Client: An arginine stands out at this site on the head-tail adaptor protein, a positive charge on a strand beside loops bearing phenylalanines.

The target sequence is: MNTQKTTVSFETFNDGLVSIHLIDDDGNAGQIRGKFRYAEKTVGAARYYEAMTAKIQVDRLIRIQYQEWLTTEYLAVIHGRVYEISQVQMIPDSLPKTSALSLHLARQREVADGIL

The starting minibinder is: SEKEEIVRKVARKILRKLRASEDVEIVNPNKFDDGSIYAMVAYKNKDGEASGIDFDVSEDEEPYIQLIFPV

Modelled complex:
């Protein structure tokens, strides 16, 4: 008899919605490639210091469902604020498979008008 | 809770279409300010295999399925 495993540990994406955008010719967030629910994660001390050594800012760390096409060439938008994606890491043992995105607020970038 | 009952009802509707077990475990549901609900559900698929699904529920619209994945 298979015992019910009611405490299966799923990665859940409860903290909001992120849209992933192509960068347009003006350097702004252009056409949306996908929208995903995300989970906010704490930027750990090791990741923080590693980013400082590389002179890369990481303001937020989020997780979304894994997307093979997702790279640092895209921009992320949350609540109308545009983030550069500093790093994309596939988390190999998560259930479901997830991507961890290191985000840096790009104050100079906007969501382009009329792209949606 | 009210959001759990909504999620369970919607999950059963989805799982019925998938011919899966409607005996579900709801994981970490959240209701957002716009009234939408995000939830993840553990279930058994039509072959009896442990599976997960996450989806969004809005008012009277069809649920939006994010991902179906094996456990």
């Amino acid at each position: 008899m298979n015992t019910q495993k009611t405490t299966v540990s799923f990665e859940t994406f409860n903290d909001g919605l992120v849209s992933i955008h192509l960068i347009d010719d003006d350097g702004n967030a252009g056409q949306i490639r996908g929208k995903f629910r995300y989970a906010e994660k704490t930027v750990g001390a090791a990741r923080y210091y590693e980013a400082m050594t590389a002179k890369i800012q990481v303001d937020r760390l989020i997780r979304i469902q894994y997307q093979e096409w997702l790279t640092t060439e895209y921009l992320a938008v949350i609540h109308g604020r545009v983030y550069e994606i500093s790093q994309v890491q596939m988390i190999p043992d998560s259930l479901p498979k997830t991507s961890a995105l290191s985000l840096h607020l790009a104050r100079q970038r906007e969501v382009a008008d009329g792209i949606l | 809770s009210e959001k759990e009952e909504i999620v369970r009802k919607v999950a059963r509707k989805i799982l019925r279409k998938l011919r899966a077990s409607e005996d579900v475990e709801i994981v970490n549901p959240n209701k957002f300010d716009d009234g939408s609900i995000y939830a993840m559900v553990a279930y058994k698929n039509k072959d009896g295999e442990a599976s997960g699904i996450d989806f969004d529920v809005s008012e009277d619209e069809e649920p939006y399925i994010q991902l179906i994945f094996p456990v």

How do they meet?

Consultant: All structures here are computed, and every verdict on binding comes from a predicted score for the interface, with nothing measured. The binder's strands lie against the target loop from F10 to N14, and also reach target R37, the arginine you mention, along with target Q65, L95 and P96. Edits are always to the binder, and we mark target residues as such. Each variant is built on the best design so far and compared with it.

Client: Y38, on strand 3, rests against target F13, N14 and R37 and hydrogen-bonds to the backbone of target F13. What does Y38→F do?

Consultant: The variant is far inferior by the score, and no reliable binding arrangement is predicted. Phenylalanine keeps the ring but lacks the hydroxyl, which suggests that the hydrogen bond helps to position the binder on the loop.

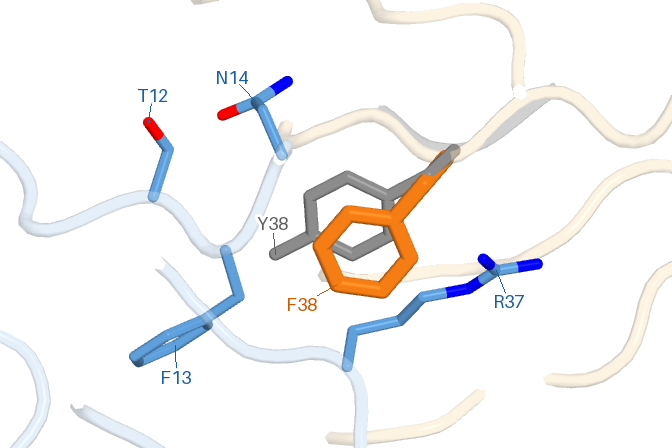
Y38→F overlaid on the earlier pose, with the old side chain gray, the new one orange, and target T12, F13, N14 and R37 blue. Here and below, any dashes link polar atoms that lie close in one sampled model; the text counts only contacts that most of the models share.

Client: D56, on strand 4, forms a salt bridge with target R37. How about D56→Y?

Consultant: By the score it is inferior, so the starting design stays. The binder's placement becomes uncertain. Tyrosine can lie against an arginine, but it has no negative charge, and losing the charge pairing is the likely cost.

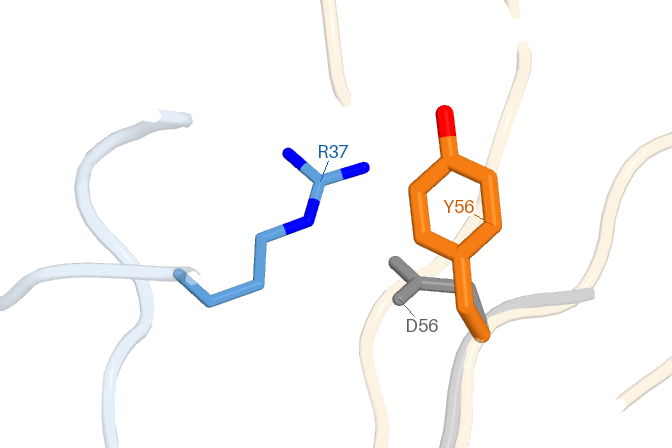
D56→Y overlaid on the earlier pose, beside target R37.

Client: V27 on strand 1 contacts target T12, and S36 on strand 3 hydrogen-bonds to target R37. What comes of V27→I/S36→T?

Consultant: This is superior by the score, and both edits carry forward. I27 now lies against target F10, while T36 only grazes target R37, and M40 loses contact with target E11. The larger hydrophobic side chain reaching an aromatic ring may outweigh those losses, but neither edit is seen alone.

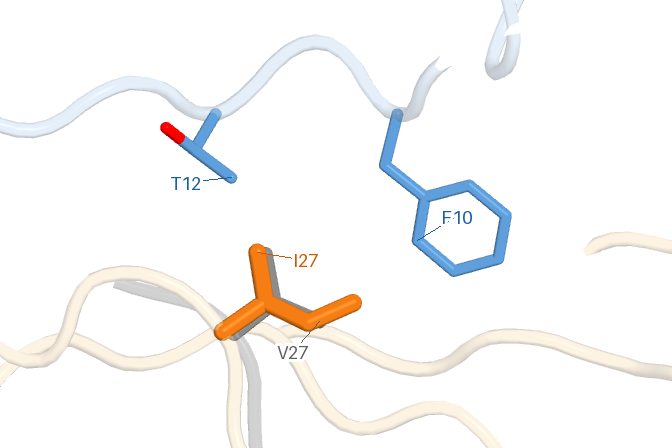
V27→I with target F10 and T12.

Client: And M40→Q/D47→N? M40 on strand 3 sits against target F10 and T12, while the loop residue D47 has no lasting target contact.

Consultant: That pair is far inferior by the score, with no dependable model of the complex. Glutamine is about as long as methionine, but its amide prefers water or hydrogen-bond partners to a greasy contact. That is a plausible cause, though D47→N may contribute.

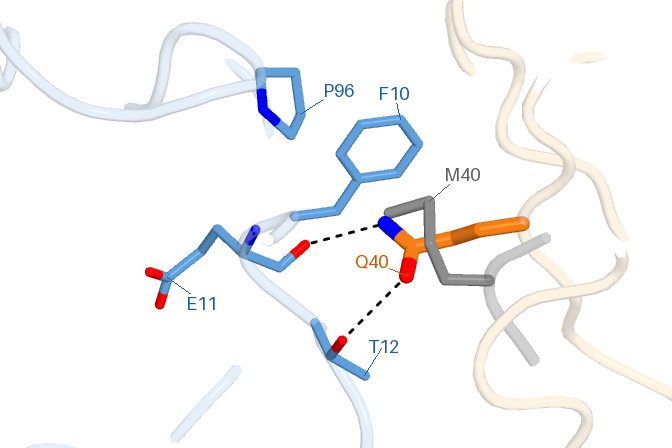
M40→Q among target F10, E11, T12 and P96.

Client: G52 on strand 4 just brushes target F10, and Q66 on strand 5 skims target K35, R37 and Q65. What happens with G52→I/Q66→L?

Consultant: The result is far inferior by the score, and the binder has no clear placement. Isoleucine may crowd a space that glycine leaves open, or leucine may suit the polar neighbors poorly. The two possibilities cannot be separated here.

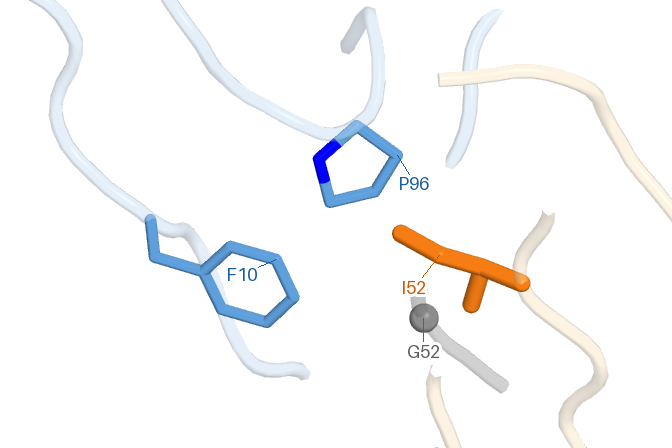
G52→I near target F10 and P96.

Client: Consider V24→L/K44→L/D54→H. V24 in a loop and K44 on strand 3 make no consistent target contact, and D54 on strand 4 only grazes target F13.

Consultant: Superior by the score, this becomes the best design so far. H54 hydrogen-bonds to the backbone of target E11 and nestles against target F13 and P96, while A42 loses its contact with target F10. Neither leucine engages the target steadily. Histidine offers both a flat ring and hydrogen-bonding nitrogens, which could explain the gain, but the credit belongs to the three edits together.

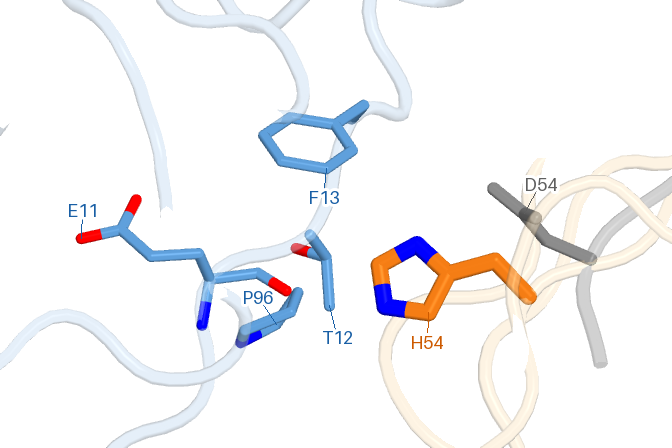
D54→H with target E11, T12, F13 and P96.

Client: What about D23→L/E25→L/M40→E? D23 in a loop brushes target M1, E25 on strand 1 brushes target T6, and M40 covers target F10 and T12.

Consultant: It is far inferior by the score, and no convincing complex emerges. Burying a carboxylate beside target F10 would be costly, although the two leucine edits could also matter.

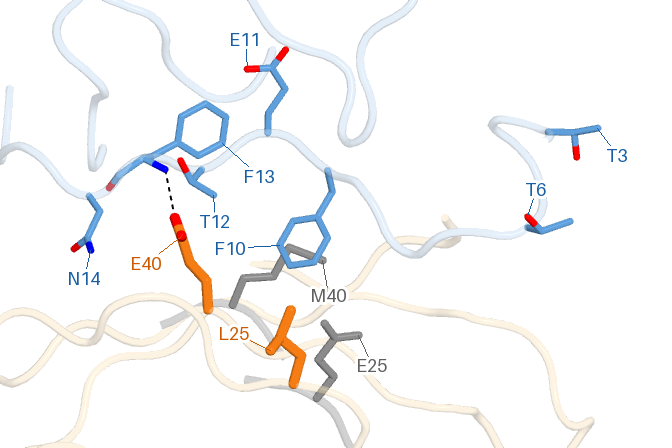
M40→E and E25→L with target residues including T6, F10 and T12.

Client: Y38 now contacts target T12 as well as target F13, N14 and R37, and keeps its hydrogen bond. Y64 on strand 5 has no stable target contact. How does Y38→F/Y64→E fare?

Consultant: Far inferior by the score, with the binding geometry unresolved. The missing hydroxyl could account for this, given the earlier result for Y38→F, so we learn little about position 64.

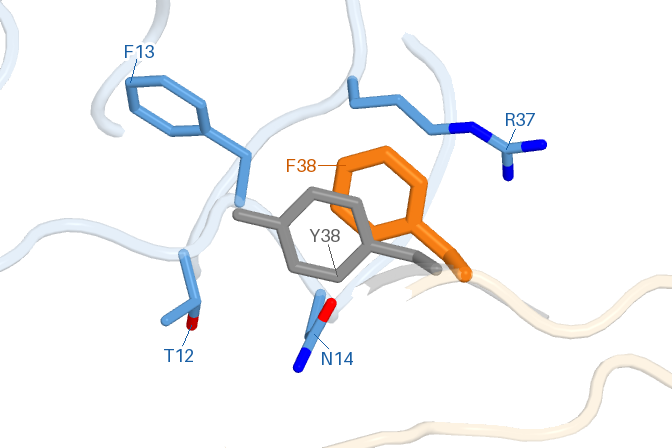
Y38→F beside target T12, F13, N14 and R37.

Client: D23 and E25 lightly touch target M1 and T6 respectively, and I27 leans on target F10. What does D23→N/E25→N/I27→R give?

Consultant: It gives a design far inferior by the score, whose contacts cannot be trusted. Arginine puts a long, charged side chain where a compact hydrophobic one meets the ring. That may be the trouble, but two acidic groups disappear at the same time.

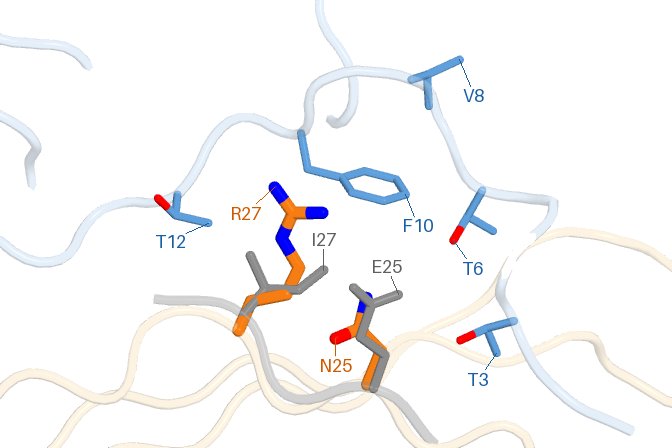
I27→R and E25→N overlaid on the earlier pose, near target T6, V8, F10 and T12.

Client: Take I26→G/Y38→F. I26 on strand 1 has no regular target partner, while Y38 bonds to the backbone of target F13.

Consultant: By the score this is far inferior, and the prediction settles on no firm arrangement. The tyrosine hydroxyl is again absent. Glycine might also loosen the strand, since it makes a backbone more flexible.

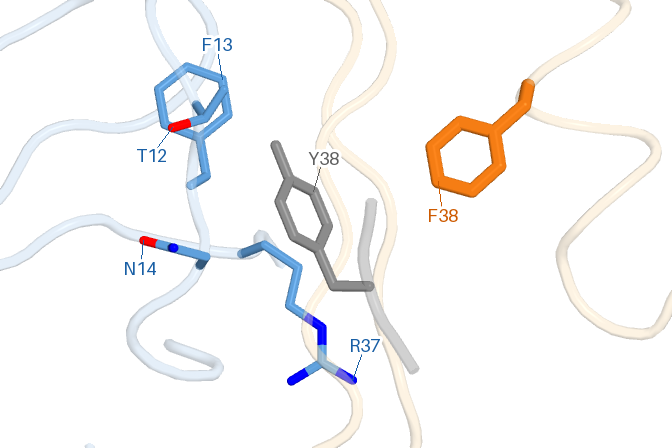
Y38→F superimposed on the earlier pose, with target T12, F13, N14 and R37.

Client: F69 on strand 5 lies against target F10, L95 and P96. A42 and L44, on strand 3, lack steady contacts. What of A42→K/L44→I/F69→S?

Consultant: The combination is far inferior by the score and yields no reliable complex. Serine is too small and polar to cover that hydrophobic patch as phenylalanine does. This seems the likeliest reason, though the other edits, including a new charge at position 42, may share in it.

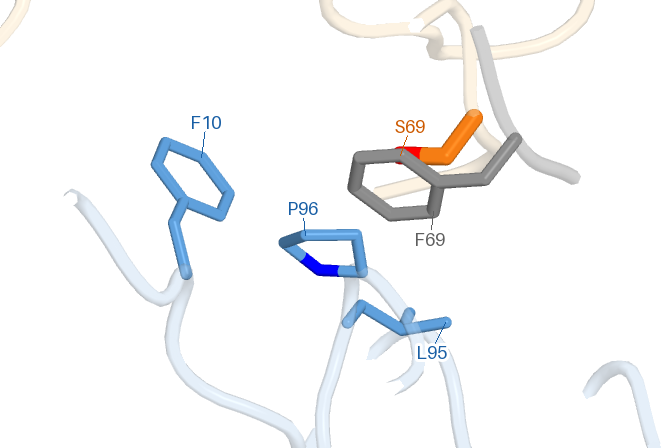
F69→S facing target F10, L95 and P96.

Client: And Y38→F by itself on the best design so far, where the tyrosine meets target T12, F13, N14 and R37?

Consultant: It is far inferior by the score here too, with no trustworthy placement. The edits gained since the start apparently cannot make up for losing the hydroxyl's bond to the backbone of target F13.

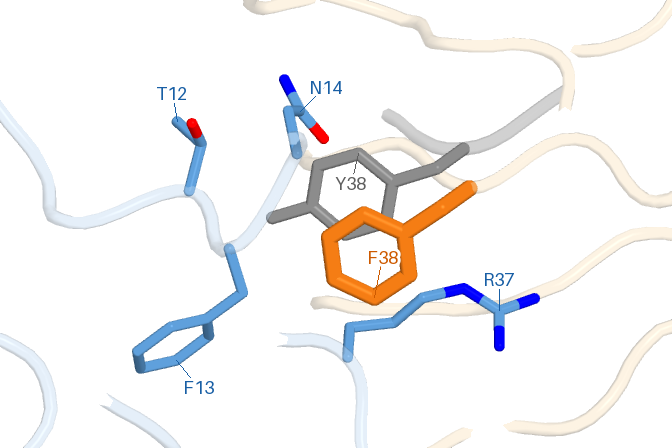
Y38→F with target T12, F13, N14 and R37 around it.

Client: L67 on strand 5 rests on target P96. What follows from L67→Y?

Consultant: The variant comes out far inferior by the score. Y67 contacts target F13 and Q65 in place of target P96. Leucine perhaps fits against the proline in a way that the longer, rigid ring cannot, so new contacts need not mean a better fit.

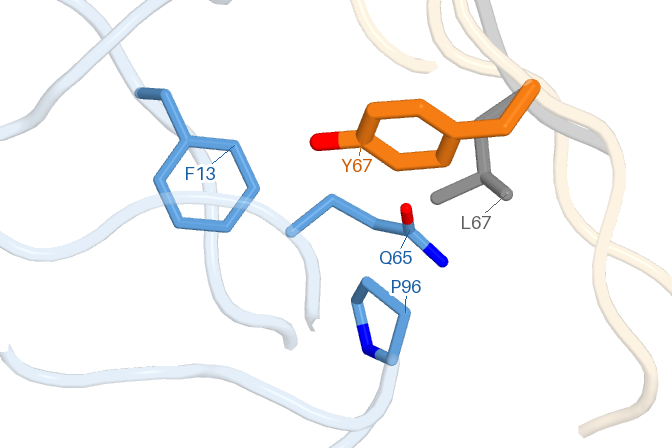
L67→Y among target F13, Q65 and P96.

Client: What does M40→E do alone, replacing the methionine against target F10 and T12?

Consultant: That single edit leaves the design far inferior by the score and its position on the target uncertain. Glutamate probably pays heavily to shed water beside the aromatic ring. It could therefore explain the earlier result with D23→L and E25→L, without showing that those edits are harmless.

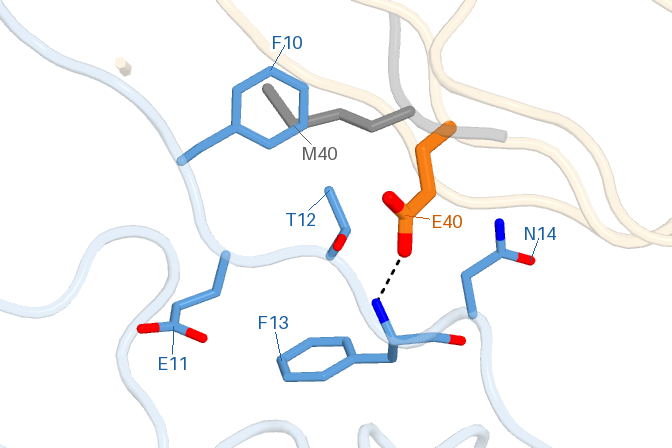
M40→E beside the target stretch from F10 to N14.

Client: How about D23→Y/E25→V/D56→A? D23 and E25 have glancing contacts with target M1 and T6, and D56 pairs with target R37.

Consultant: This set is far inferior by the score, and no credible binding mode appears. Alanine cannot form the salt bridge, so the result agrees with D56→Y in suggesting that the charge matters. The accompanying edits may add to the drop.

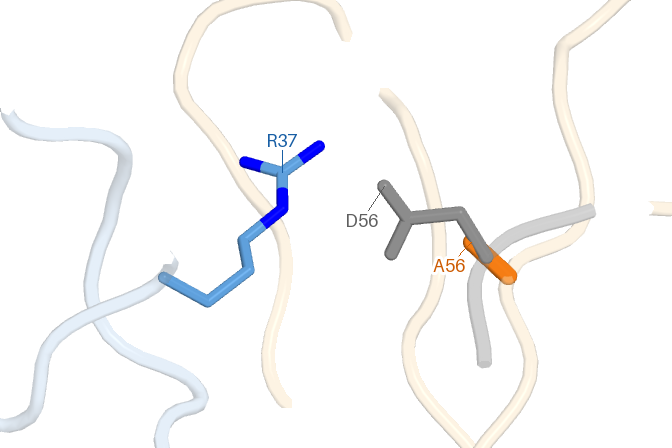
D56→A overlaid on the earlier pose, next to target R37.

Client: A42 on strand 3 currently has no persistent target contact. What is the effect of A42→L?

Consultant: It is inferior by the score. L42 reaches target F10, but I27 loses its contact with that same residue. The two side chains may compete for the ring, with leucine displacing a more useful partner.

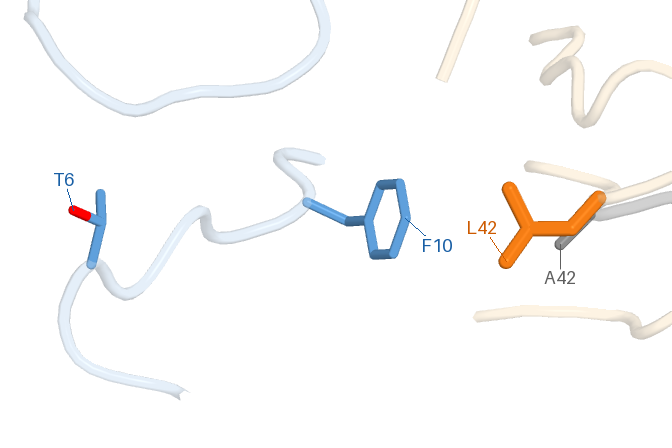
A42→L with target T6 and F10.

Client: N30 on strand 2 hydrogen-bonds to the backbone of target N14. Where does N30→H land?

Consultant: It proves superior by the score and joins the best design so far. H30 lies against target N14 without the former hydrogen bond. The ring may offer a broader surface to rest on, though the contacts alone do not explain why the trade is favorable.

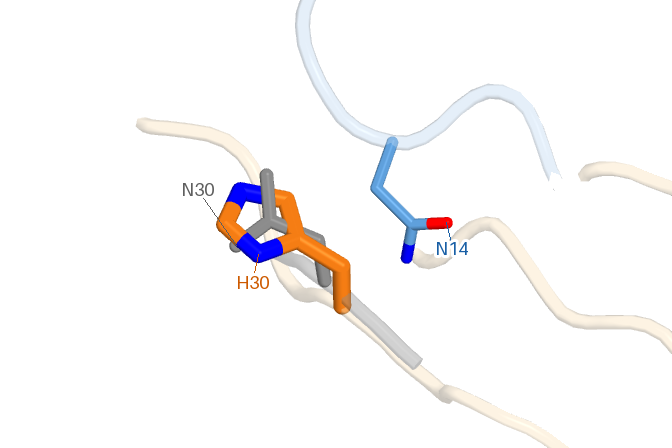
N30→H beside target N14.

Client: What happens with I26→G/M40→Q/Q66→L? I26 has no steady target partner, M40 contacts target F10 and T12, and Q66 skims target R37 and Q65.

Consultant: Together they are far inferior by the score, leaving no dependable pose. Each edit has appeared in another inferior combination, but never alone. A polar residue at position 40 is a reasonable suspect, given M40→E.

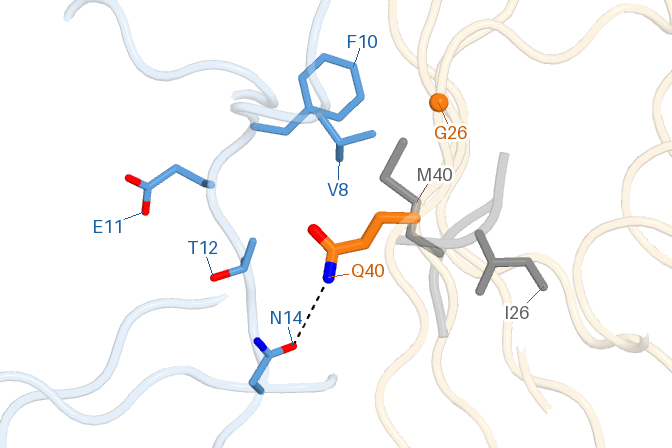
M40→Q and I26→G with target V8, F10, E11, T12 and N14.

Client: On strand 5, Y64 makes no lasting target contact, while L67 now touches target Q65 and P96. How does Y64→E/L67→S compare?

Consultant: By the score, it is far inferior. S67 hydrogen-bonds to target Q65 but no longer covers target P96, and E64 gains no steady contact. As with L67→Y, leaving the proline may be the cost, although Y64→E could also affect the binder's own fold.

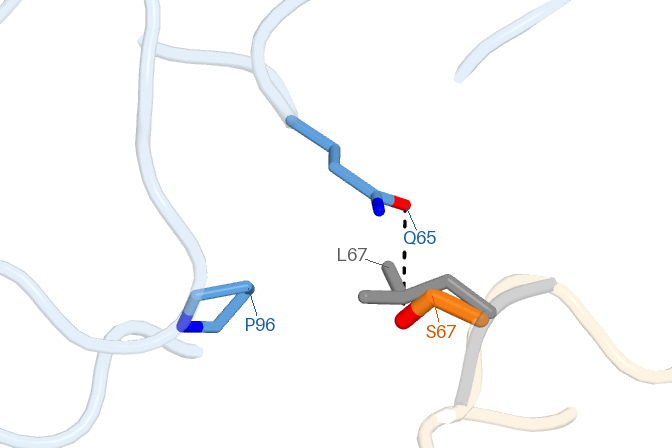
L67→S with target Q65 and P96.

Client: Which design is best overall?

Consultant: The one carrying V24→L/V27→I/N30→H/S36→T/K44→L/D54→H. It is far superior to the start by the score, and its interface is predicted with confidence.

Its sequence is: SEKEEIVRKVARKILRKLRASEDLEIINPHKFDDGTIYAMVAYLNKDGEASGIHFDVSEDEEPYIQLIFPV

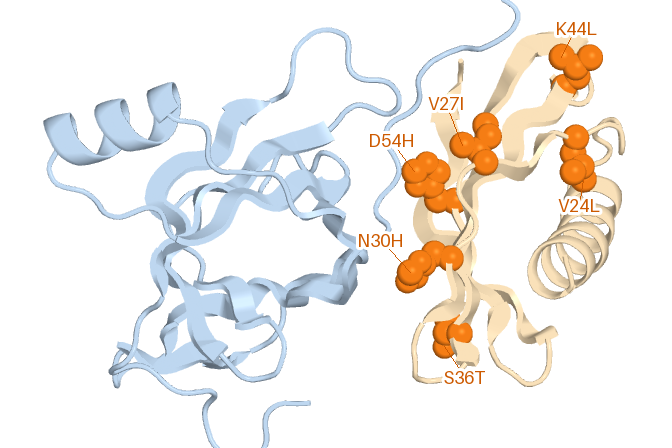
The whole final complex, with the target pale blue, the binder pale orange, and side chains that differ from the start as orange spheres.

Client: So what does this target want from a binder?

Consultant: The predictions favor a sheet that combines hydrogen bonds to the target's loop with hydrophobic cover beside it. The clearest preference is for tyrosine at 38, whose hydroxyl reaches the backbone of target F13. They also favor aspartate at 56 opposite target R37, methionine at 40 over target F10 and T12, leucine at 67 on target P96, and histidine over asparagine at 30, against target N14.

Support for I27 and F69 around target F10, and for H54 at target E11, F13 and P96, comes only from combined edits. N28, F32 and V71 also contribute to the modelled interface, but no variant tests them.

The predictions argue against removing the hydroxyl at 38 or the charge at 56, placing polar or charged groups on the hydrophobic patch around target F10 and P96, and adding bulk at 42 or 67 that displaces an existing contact.